# Nanobody Mutations Against Ribosomal Protein S24e

## The target and its site

The target is 30S ribosomal protein S24e from Bacteroidota, a component of the small ribosomal subunit; the chain used here may be only one domain of it.

Target sequence: MKKESKILTLHPEGKKGVNISLTRYEQIKKFIIDTVRTKKEISFGALADLAVSKLTGKFDGKVTWYIVTVKLDLEARRMIERIPGTSPHQLRIPAKKPTDPKK

The binder is a nanobody, a single antibody domain that reads its target mainly through three loops, CDR1, CDR2 and CDR3. Both chains are numbered sequentially as shown.

Starting binder sequence: QVQLQESGGGLVQAGGSLRLSCAASGNISGEYMEGWYRQAPGKERELVAGILDSGVTEYADSVKGRFTISRDNAKNTVYLQMNSLKPEDTAVYYCAVSLFGGGRSGGGADYWGQGTQVTVSS

Predicted starting complex, target first:
Amino acid sequence: MKKESKILTLHPEGKKGVNISLTRYEQIKKFIIDTVRTKKEISFGALADLAVSKLTGKFDGKVTWYIVTVKLDLEARRMIERIPGTSPHQLRIPAKKPTDPKK
Amino acid sequence: QVQLQESGGGLVQAGGSLRLSCAASGNISGEYMEGWYRQAPGKERELVAGILDSGVTEYADSVKGRFTISRDNAKNTVYLQMNSLKPEDTAVYYCAVSLFGGGRSGGGADYWGQGTQVTVSS
Repeated sequence: MKKESKILTLHPEGKKGVNISLTRYEQIKKFIIDTVRTKKEISFGALADLAVSKLTGKFDGKVTWYIVTVKLDLEARRMIERIPGTSPHQLRIPAKKPTDPKK
Repeated sequence: QVQLQESGGGLVQAGGSLRLSCAASGNISGEYMEGWYRQAPGKERELVAGILDSGVTEYADSVKGRFTISRDNAKNTVYLQMNSLKPEDTAVYYCAVSLFGGGRSGGGADYWGQGTQVTVSS
């Protein structure tokens, strides 16, 4: 029996996440991280627009649903952060975060 | 809780237009998506159009260029403008809301309307 690996996503407010395909999670995570890194700062709306533009037809799933789900997970894991005081909020790679805690 | 009520369905000739409305009661906090799904007899329910709380939209390939999803925040209402309707668009259309965090598992929608019939005659 072939079983697809799953990941339970996190939420920055500690709300219940969702159990999704690890393969789809990693595809969307790579897209988000690469885009935020390249742009230095980007609003979530612009990030989602780019995702729909570039991944529709290439990604196995609903792009808008996955982009939100994975973005929240990456915020919770401190791999991206909201820039304080921005409206609409802007996203960036954290500049000075402690190393990941050992699990 | 969120309650959803659809309106605007009906019988229309091919090539015609309809506008579906989905009025929501209650408040939605946090990240969410509103969407229109449809289910034709013998088929699985499919997402037709979705709109994030940020305003970003996504459409099924079969409706691109013909359908437009929009929001009126003052009325707490989401619309689906359906133009150039085809008999293949005949289905029950459902308004739905997907919450991100704290909702039901599985990644589907958390709240559903009762559905409205759209019938497109040839």

The site on the target combines helices and loops. The helical part offers greasy and aromatic surface (F44, A48, V52, V63, W65, V68, L72), with polar or charged residues among it (D49, T64, T69, K71, E75). The surrounding loops are rich in positive charge: H11, K15, K16, K62 and R82.

Structures and binding effects alike are computed here, not measured, however plausible they look. The starting binder has no reliably predicted placement on the target, so its contacts cannot be read residue by residue. Each candidate below is compared with the parent sequence, meaning the best design so far.

## F100T

The mutation F100T, in CDR3, is predicted to impair binding, and the parent sequence keeps F100. Neither version is placed with confidence, so there is no contact to blame. Threonine is smaller than phenylalanine and carries a polar hydroxyl; a likely reason is that this position prefers a purely greasy side chain.

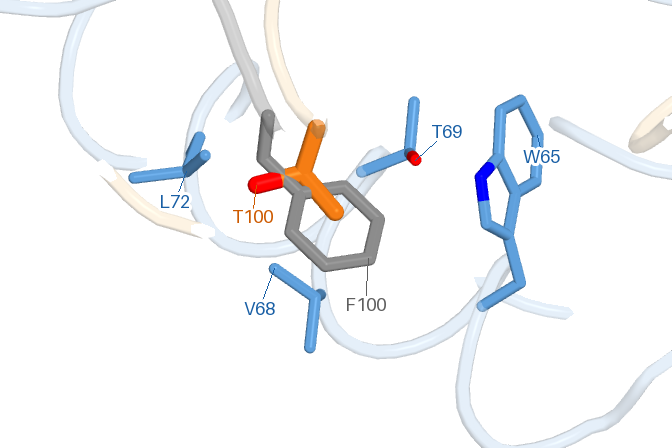
F100T on the binder, with the old side chain in gray, the new one in orange and target residues W65, V68, T69 and L72 in blue. These views use one predicted model apiece and draw its polar contacts as dashes; only those that persist from model to model count as bonds in the text.

## E31Y/E58P

This candidate joins E31Y in CDR1 to E58P in CDR2. Predicted binding is weaker, and the parent sequence stands. Both mutations remove a negative charge, which may matter beside a target site with so many lysines. The placement is uncertain before and after, and the pair cannot show which change does the harm.

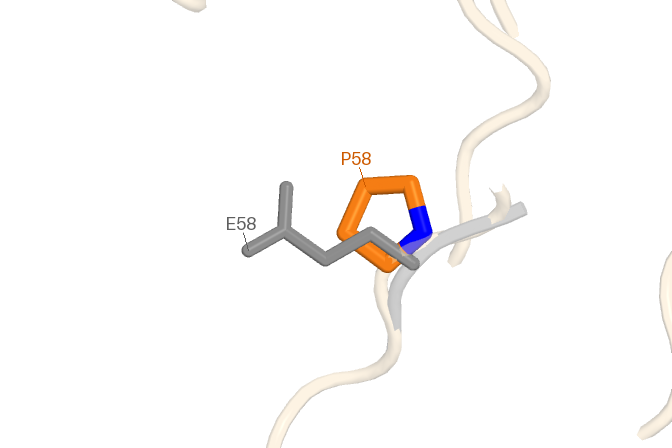
E58P on the binder, with the old binder laid onto the new pose and no target residue close enough to be drawn.

## F100Y

F100Y returns to the CDR3 position of the first candidate, this time keeping the aromatic ring. It is expected to reduce affinity, so F100 stays. Tyrosine differs from phenylalanine only by a hydroxyl, and threonine brings one too. Added polarity is therefore a plausible common cause, though no dependable contact is available to confirm it.

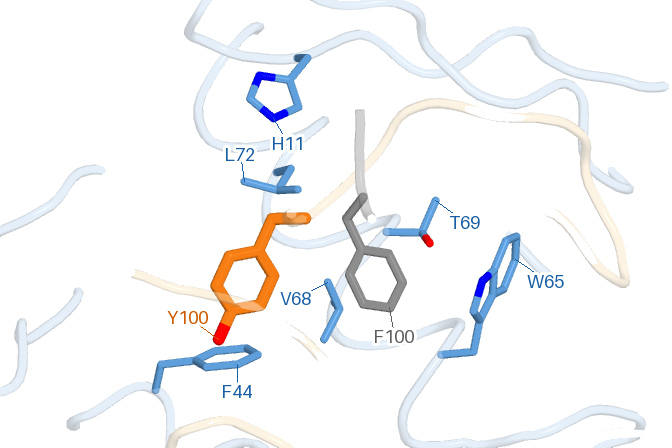
F100Y on the binder, with target residues H11, F44, W65, V68, T69 and L72.

## T57Q

T57Q lengthens a polar side chain in CDR2. The mutation is predicted to be neutral, and the parent sequence is retained with T57. Both residues are polar and uncharged, which fits the absence of an effect. With neither version confidently placed, it remains open whether this side chain meets the target at all.

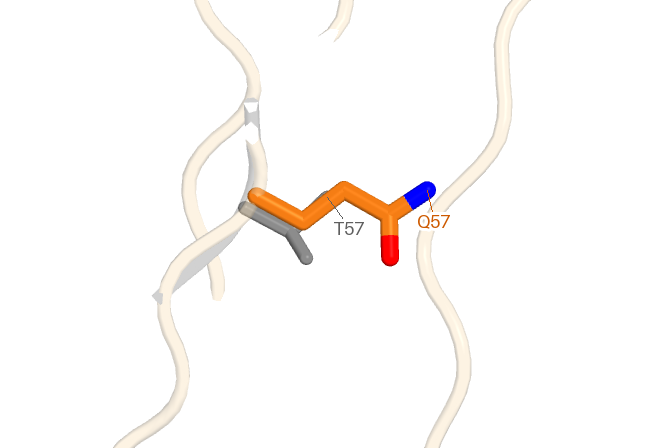
T57Q on the binder, with no target residue close enough to be drawn.

## S54Y/G101L

Here S54Y in CDR2 is combined with G101L in CDR3. The candidate is predicted to bind less well, and neither mutation is carried forward. Both put a much larger side chain where a small one or none had been, so crowding is a reasonable suspicion. The contacts are not resolved, and the two effects cannot be separated.

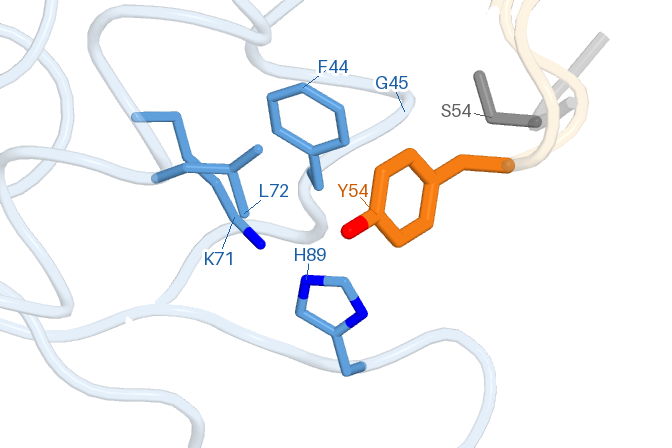
S54Y on the binder, with target residues F44, G45, K71, L72 and H89.

## G102P

G102P replaces a CDR3 glycine with proline. Predicted affinity is lower, and G102 remains in the parent sequence. Glycine is the most flexible residue and proline the most rigid, so the loop may no longer adopt a shape that suits the target. That is inference only, since no trustworthy contact exists on either side of the change.

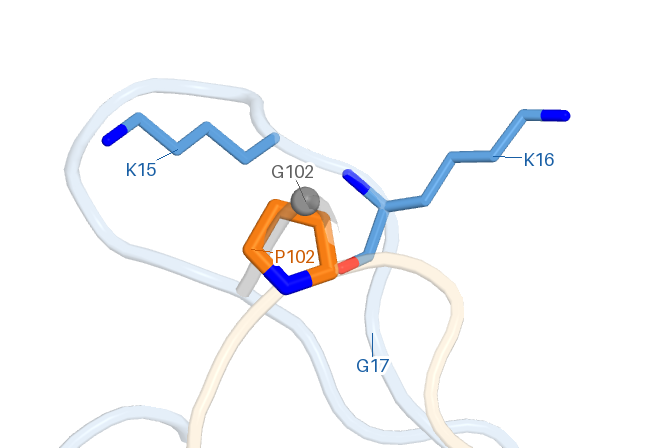
G102P on the binder, with target residues K15, K16 and G17.

## V56Y

V56Y exchanges a compact, greasy CDR2 side chain for a large aromatic one. It is predicted to be deleterious, and V56 is kept. The likeliest objection is size, as tyrosine needs far more room than valine. The model does not settle on a placement for either version, so what the ring would collide with is unknown.

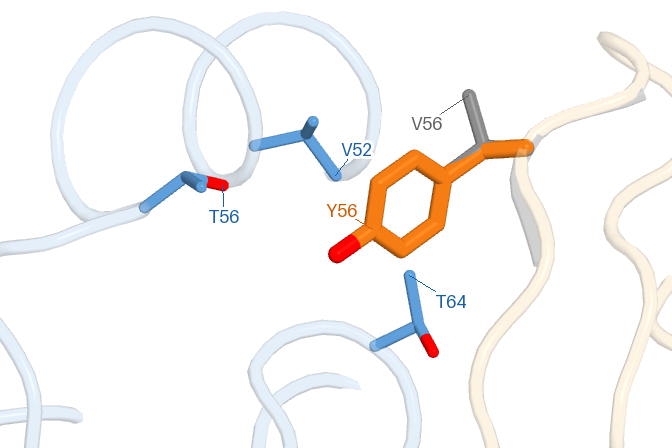
V56Y on the binder, with the old binder laid onto the new pose and target residues V52, T56 and T64.

## E31M

E31M changes CDR1 alone, without a partner mutation. Predicted binding is weaker, and the parent sequence retains E31. Methionine is similar in length to glutamate but uncharged, so the loss of negative charge is the natural suspect. E31Y, within its pair, also lost that charge and also did worse. No reliable contact yet shows what E31 would face.

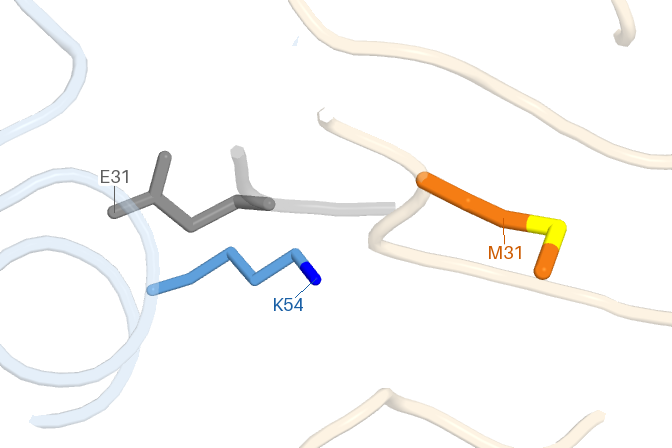
E31M on the binder, with the old binder laid onto the new pose and target residue K54.

## L52Q

L52Q swaps a greasy CDR2 side chain for a polar one of comparable size. The mutation is expected to reduce affinity, and L52 stays. Since size hardly changes, polarity is the probable cause: glutamine gains less than leucine from being buried against greasy surface. The uncertain placement leaves L52's actual neighbors undetermined.

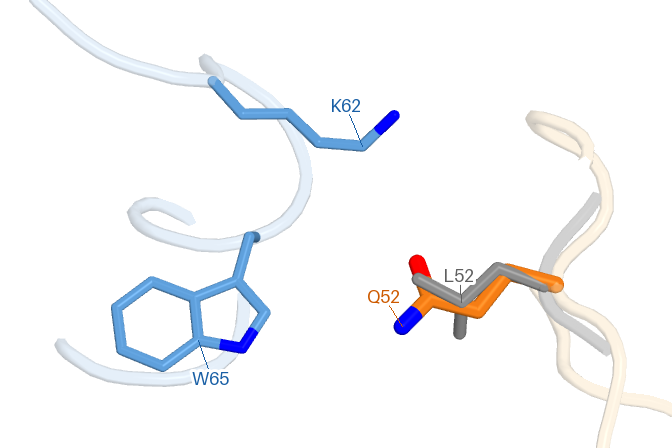
L52Q on the binder, with the old binder laid onto the new pose and target residues K62 and W65.

## S54T

S54T adds a single methyl group to a CDR2 side chain. It is predicted to improve binding, and T54 enters the parent sequence. S54 had no dependable contact; T54 now lies against the target's F44. The extra methyl probably gives that aromatic ring something greasy to rest on, while the side chain stays small.

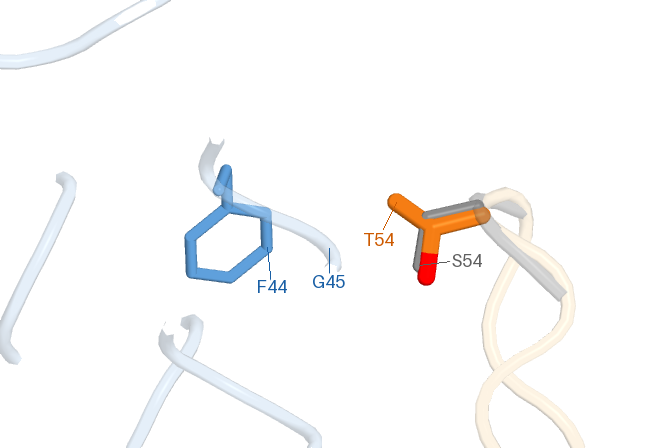
S54T on the binder, with target residues F44 and G45.

## V56F

V56F brings an aromatic ring to CDR2 again, now without tyrosine's hydroxyl. It is predicted to be strongly deleterious, and V56 remains. In the parent sequence, V56 nestles against G45, A48 and D49 of the target; with F56 the confident placement disappears. Both large rings fail here, so bulk is a better explanation than polarity.

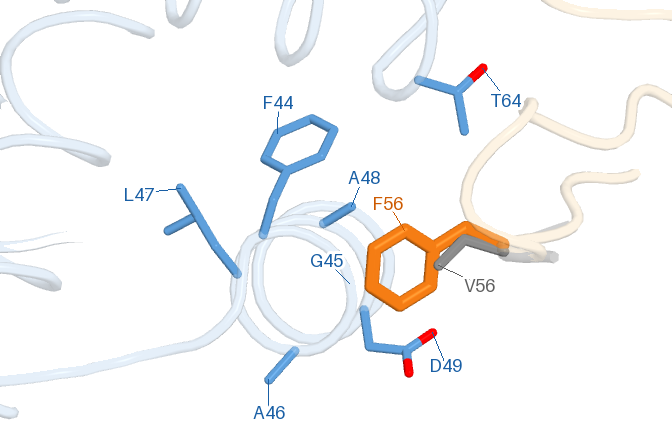
V56F on the binder, with the variant laid onto the earlier design's pose and target residues F44, G45, A46, L47, A48, D49 and T64.

## M33I

M33I trades a long, flexible CDR1 side chain for a compact, branched one. The mutation is predicted to enhance affinity by a large margin, and I33 joins the parent sequence. M33 made only marginal contact with T64 and W65, whereas I33 sits firmly against both. Elsewhere, E31 now reaches V68 and forms a salt bridge with K71, and L52 leaves T64 for F44. Better greasy contact at position 33 probably contributes, alongside these wider gains.

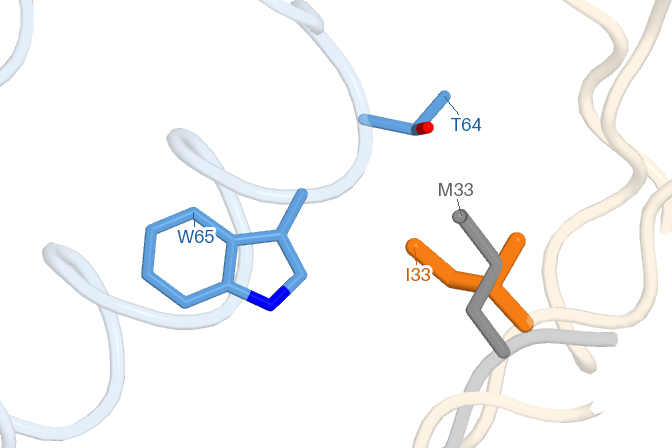
M33I on the binder, with target residues T64 and W65.

## I33V/G106L

This candidate pairs I33V in CDR1 with G106L in CDR3. Predicted binding is much weaker, and the parent sequence is unchanged. V33 keeps W65 but loses T64, as might be expected of a shorter side chain. L106 gains contact with W65 and Y66, where G106 had scarcely any. The binder also settles differently on the target, with L52 moving from F44 to T64. Added greasy contact does not rescue the candidate, and the fault cannot be assigned to either mutation.

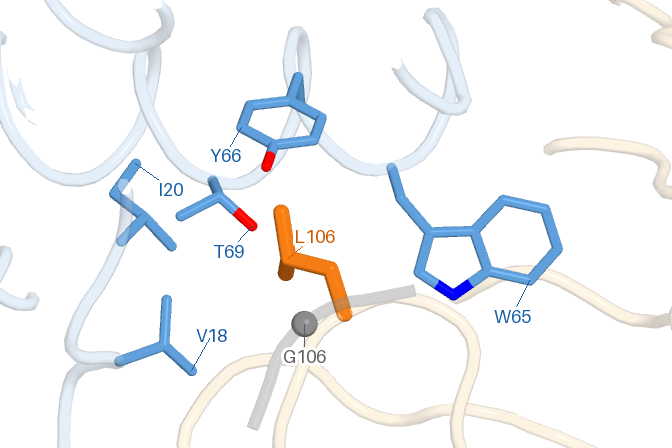
G106L on the binder, with target residues V18, I20, W65, Y66 and T69.

## I33L

I33L isolates a change at the CDR1 position, between side chains of equal size and greasiness. It is predicted to be neutral, and the parent sequence keeps I33. L33 holds the same neighbors, T64 and W65, which fits the unchanged result. L52 again moves from F44 to T64, here without apparent cost, so that move alone is a poor explanation for the previous candidate's large loss.

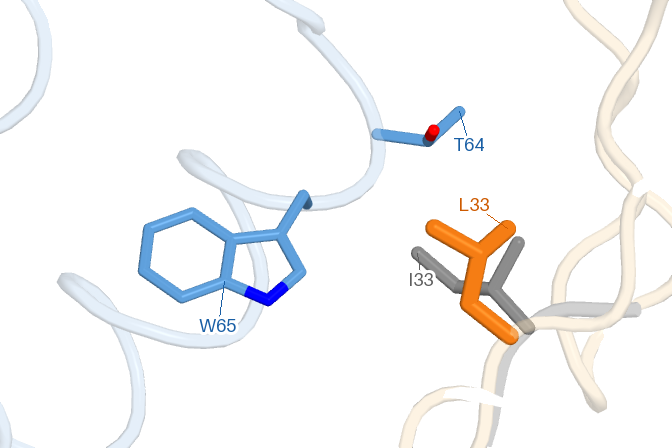
I33L on the binder, with target residues T64 and W65.

## L52K/G107N

L52K in CDR2 is joined by G107N in CDR3. The pair is expected to reduce affinity severely, and both original residues stay. L52 had rested against F44 and V68, while the backbone of G107 had hydrogen-bonded to K62. Neither contact can be read with confidence afterwards. A charged lysine is a poor replacement for leucine on greasy surface, but the share owed to N107 is unknown.

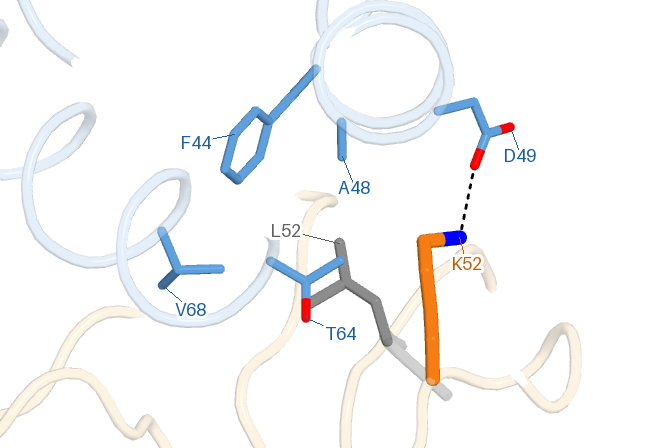
L52K on the binder, with target residues F44, A48, D49, T64 and V68.

## V56T/S105D

V56T in CDR2 comes together with S105D in CDR3. Predicted binding is stronger, and both mutations are carried into the parent sequence. T56 keeps V56's neighbors, A48, D49 and V52, and adds a hydrogen bond to D49. D105 stays as peripheral to V18 and W65 as S105 was. The visible gain is thus at position 56, where threonine matches valine in size while adding a hydroxyl, but a contribution from D105 cannot be excluded.

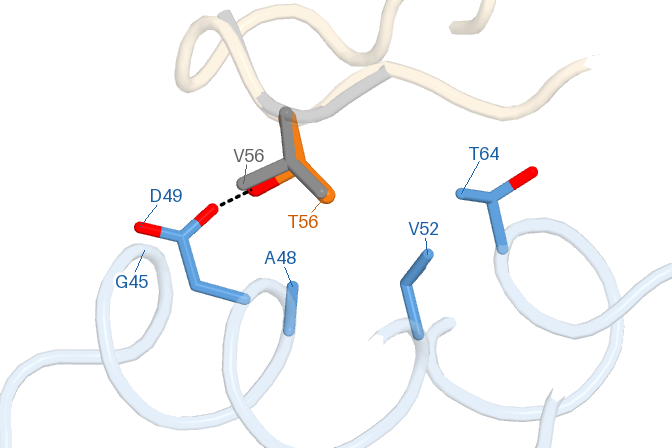
V56T on the binder, with target residues G45, A48, D49, V52 and T64.

## E58Y

E58Y replaces a CDR2 acid with a large aromatic residue. The mutation is predicted to impair binding greatly, and E58 is retained. E58 lies along K62, V63 and T64, and its side chain hydrogen-bonds to the backbone of V63 and T64 and to the side chain of T64. With Y58, no confident placement survives. Tyrosine is bulkier and lacks the negative charge, so it probably cannot stand in for glutamate here.

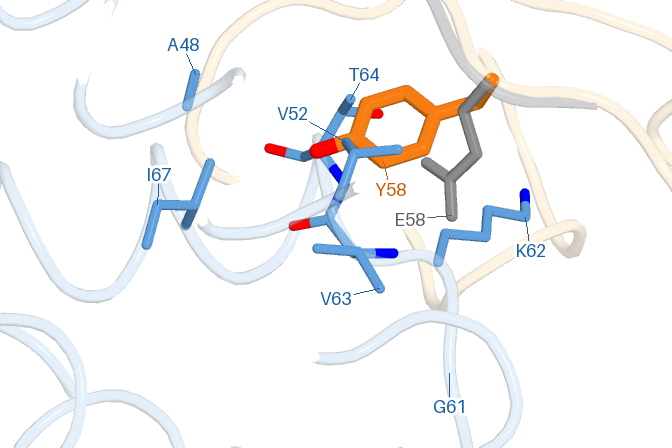
E58Y on the binder, with the variant laid onto the earlier design's pose and target residues A48, V52, G61, K62, V63, T64 and I67.

## The best design

The best design carries M33I, S54T, V56T and S105D. It is predicted to bind far more strongly than the starting binder, and its modelled interface is confident.

Final binder sequence: QVQLQESGGGLVQAGGSLRLSCAASGNISGEYIEGWYRQAPGKERELVAGILDTGTTEYADSVKGRFTISRDNAKNTVYLQMNSLKPEDTAVYYCAVSLFGGGRDGGGADYWGQGTQVTVSS

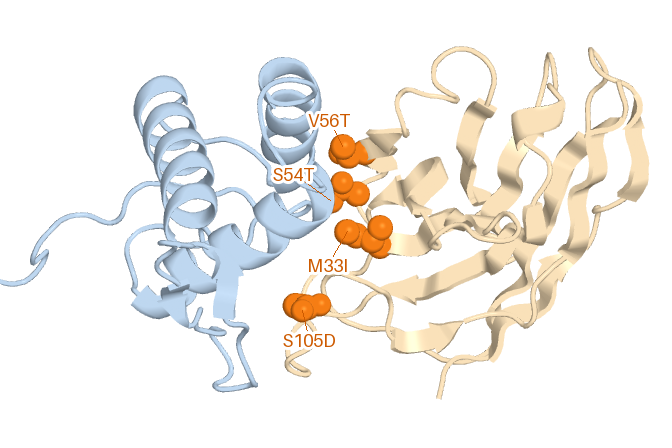
The whole final complex, with the target in pale blue, the binder in pale orange and the side chains that differ from the start as orange spheres.

## What this target wants from a binder

The predictions favor a greasy core ringed by a few well-placed polar contacts. At position 33, a branched, greasy side chain of isoleucine or leucine size suits T64 and W65. Valine looks less promising, though it was seen only alongside G106L. L52 covers F44 and V68, and polar replacements are disfavored, with lysine's case blurred by its partner mutation. F100 lies against W65, V68 and L72; both replacements that carry a hydroxyl are predicted to be worse.

CDR2 also needs restraint in size. T54 fits beside F44 and G45, while tyrosine there does worse in a pair. At position 56, aromatic rings are disfavored, and threonine offers a compact fit plus a hydrogen bond to D49, although its benefit was not separated from that of S105D.

Acids earn their place where the target offers suitable partners. E58 serves K62, V63 and T64, and neither proline, in a pair, nor tyrosine replaces it. E31 pairs with K71, and its uncharged replacements do worse, but E75 lies close by with the same charge, so more acid in that spot is a doubtful idea.

In CDR3, G101 forms a backbone-to-backbone hydrogen bond with K16, and the predictions favor leaving the neighboring G102 as glycine. In the framework, Y37 hydrogen-bonds to K62 and L47 rests against it; neither has been varied, so their importance remains open.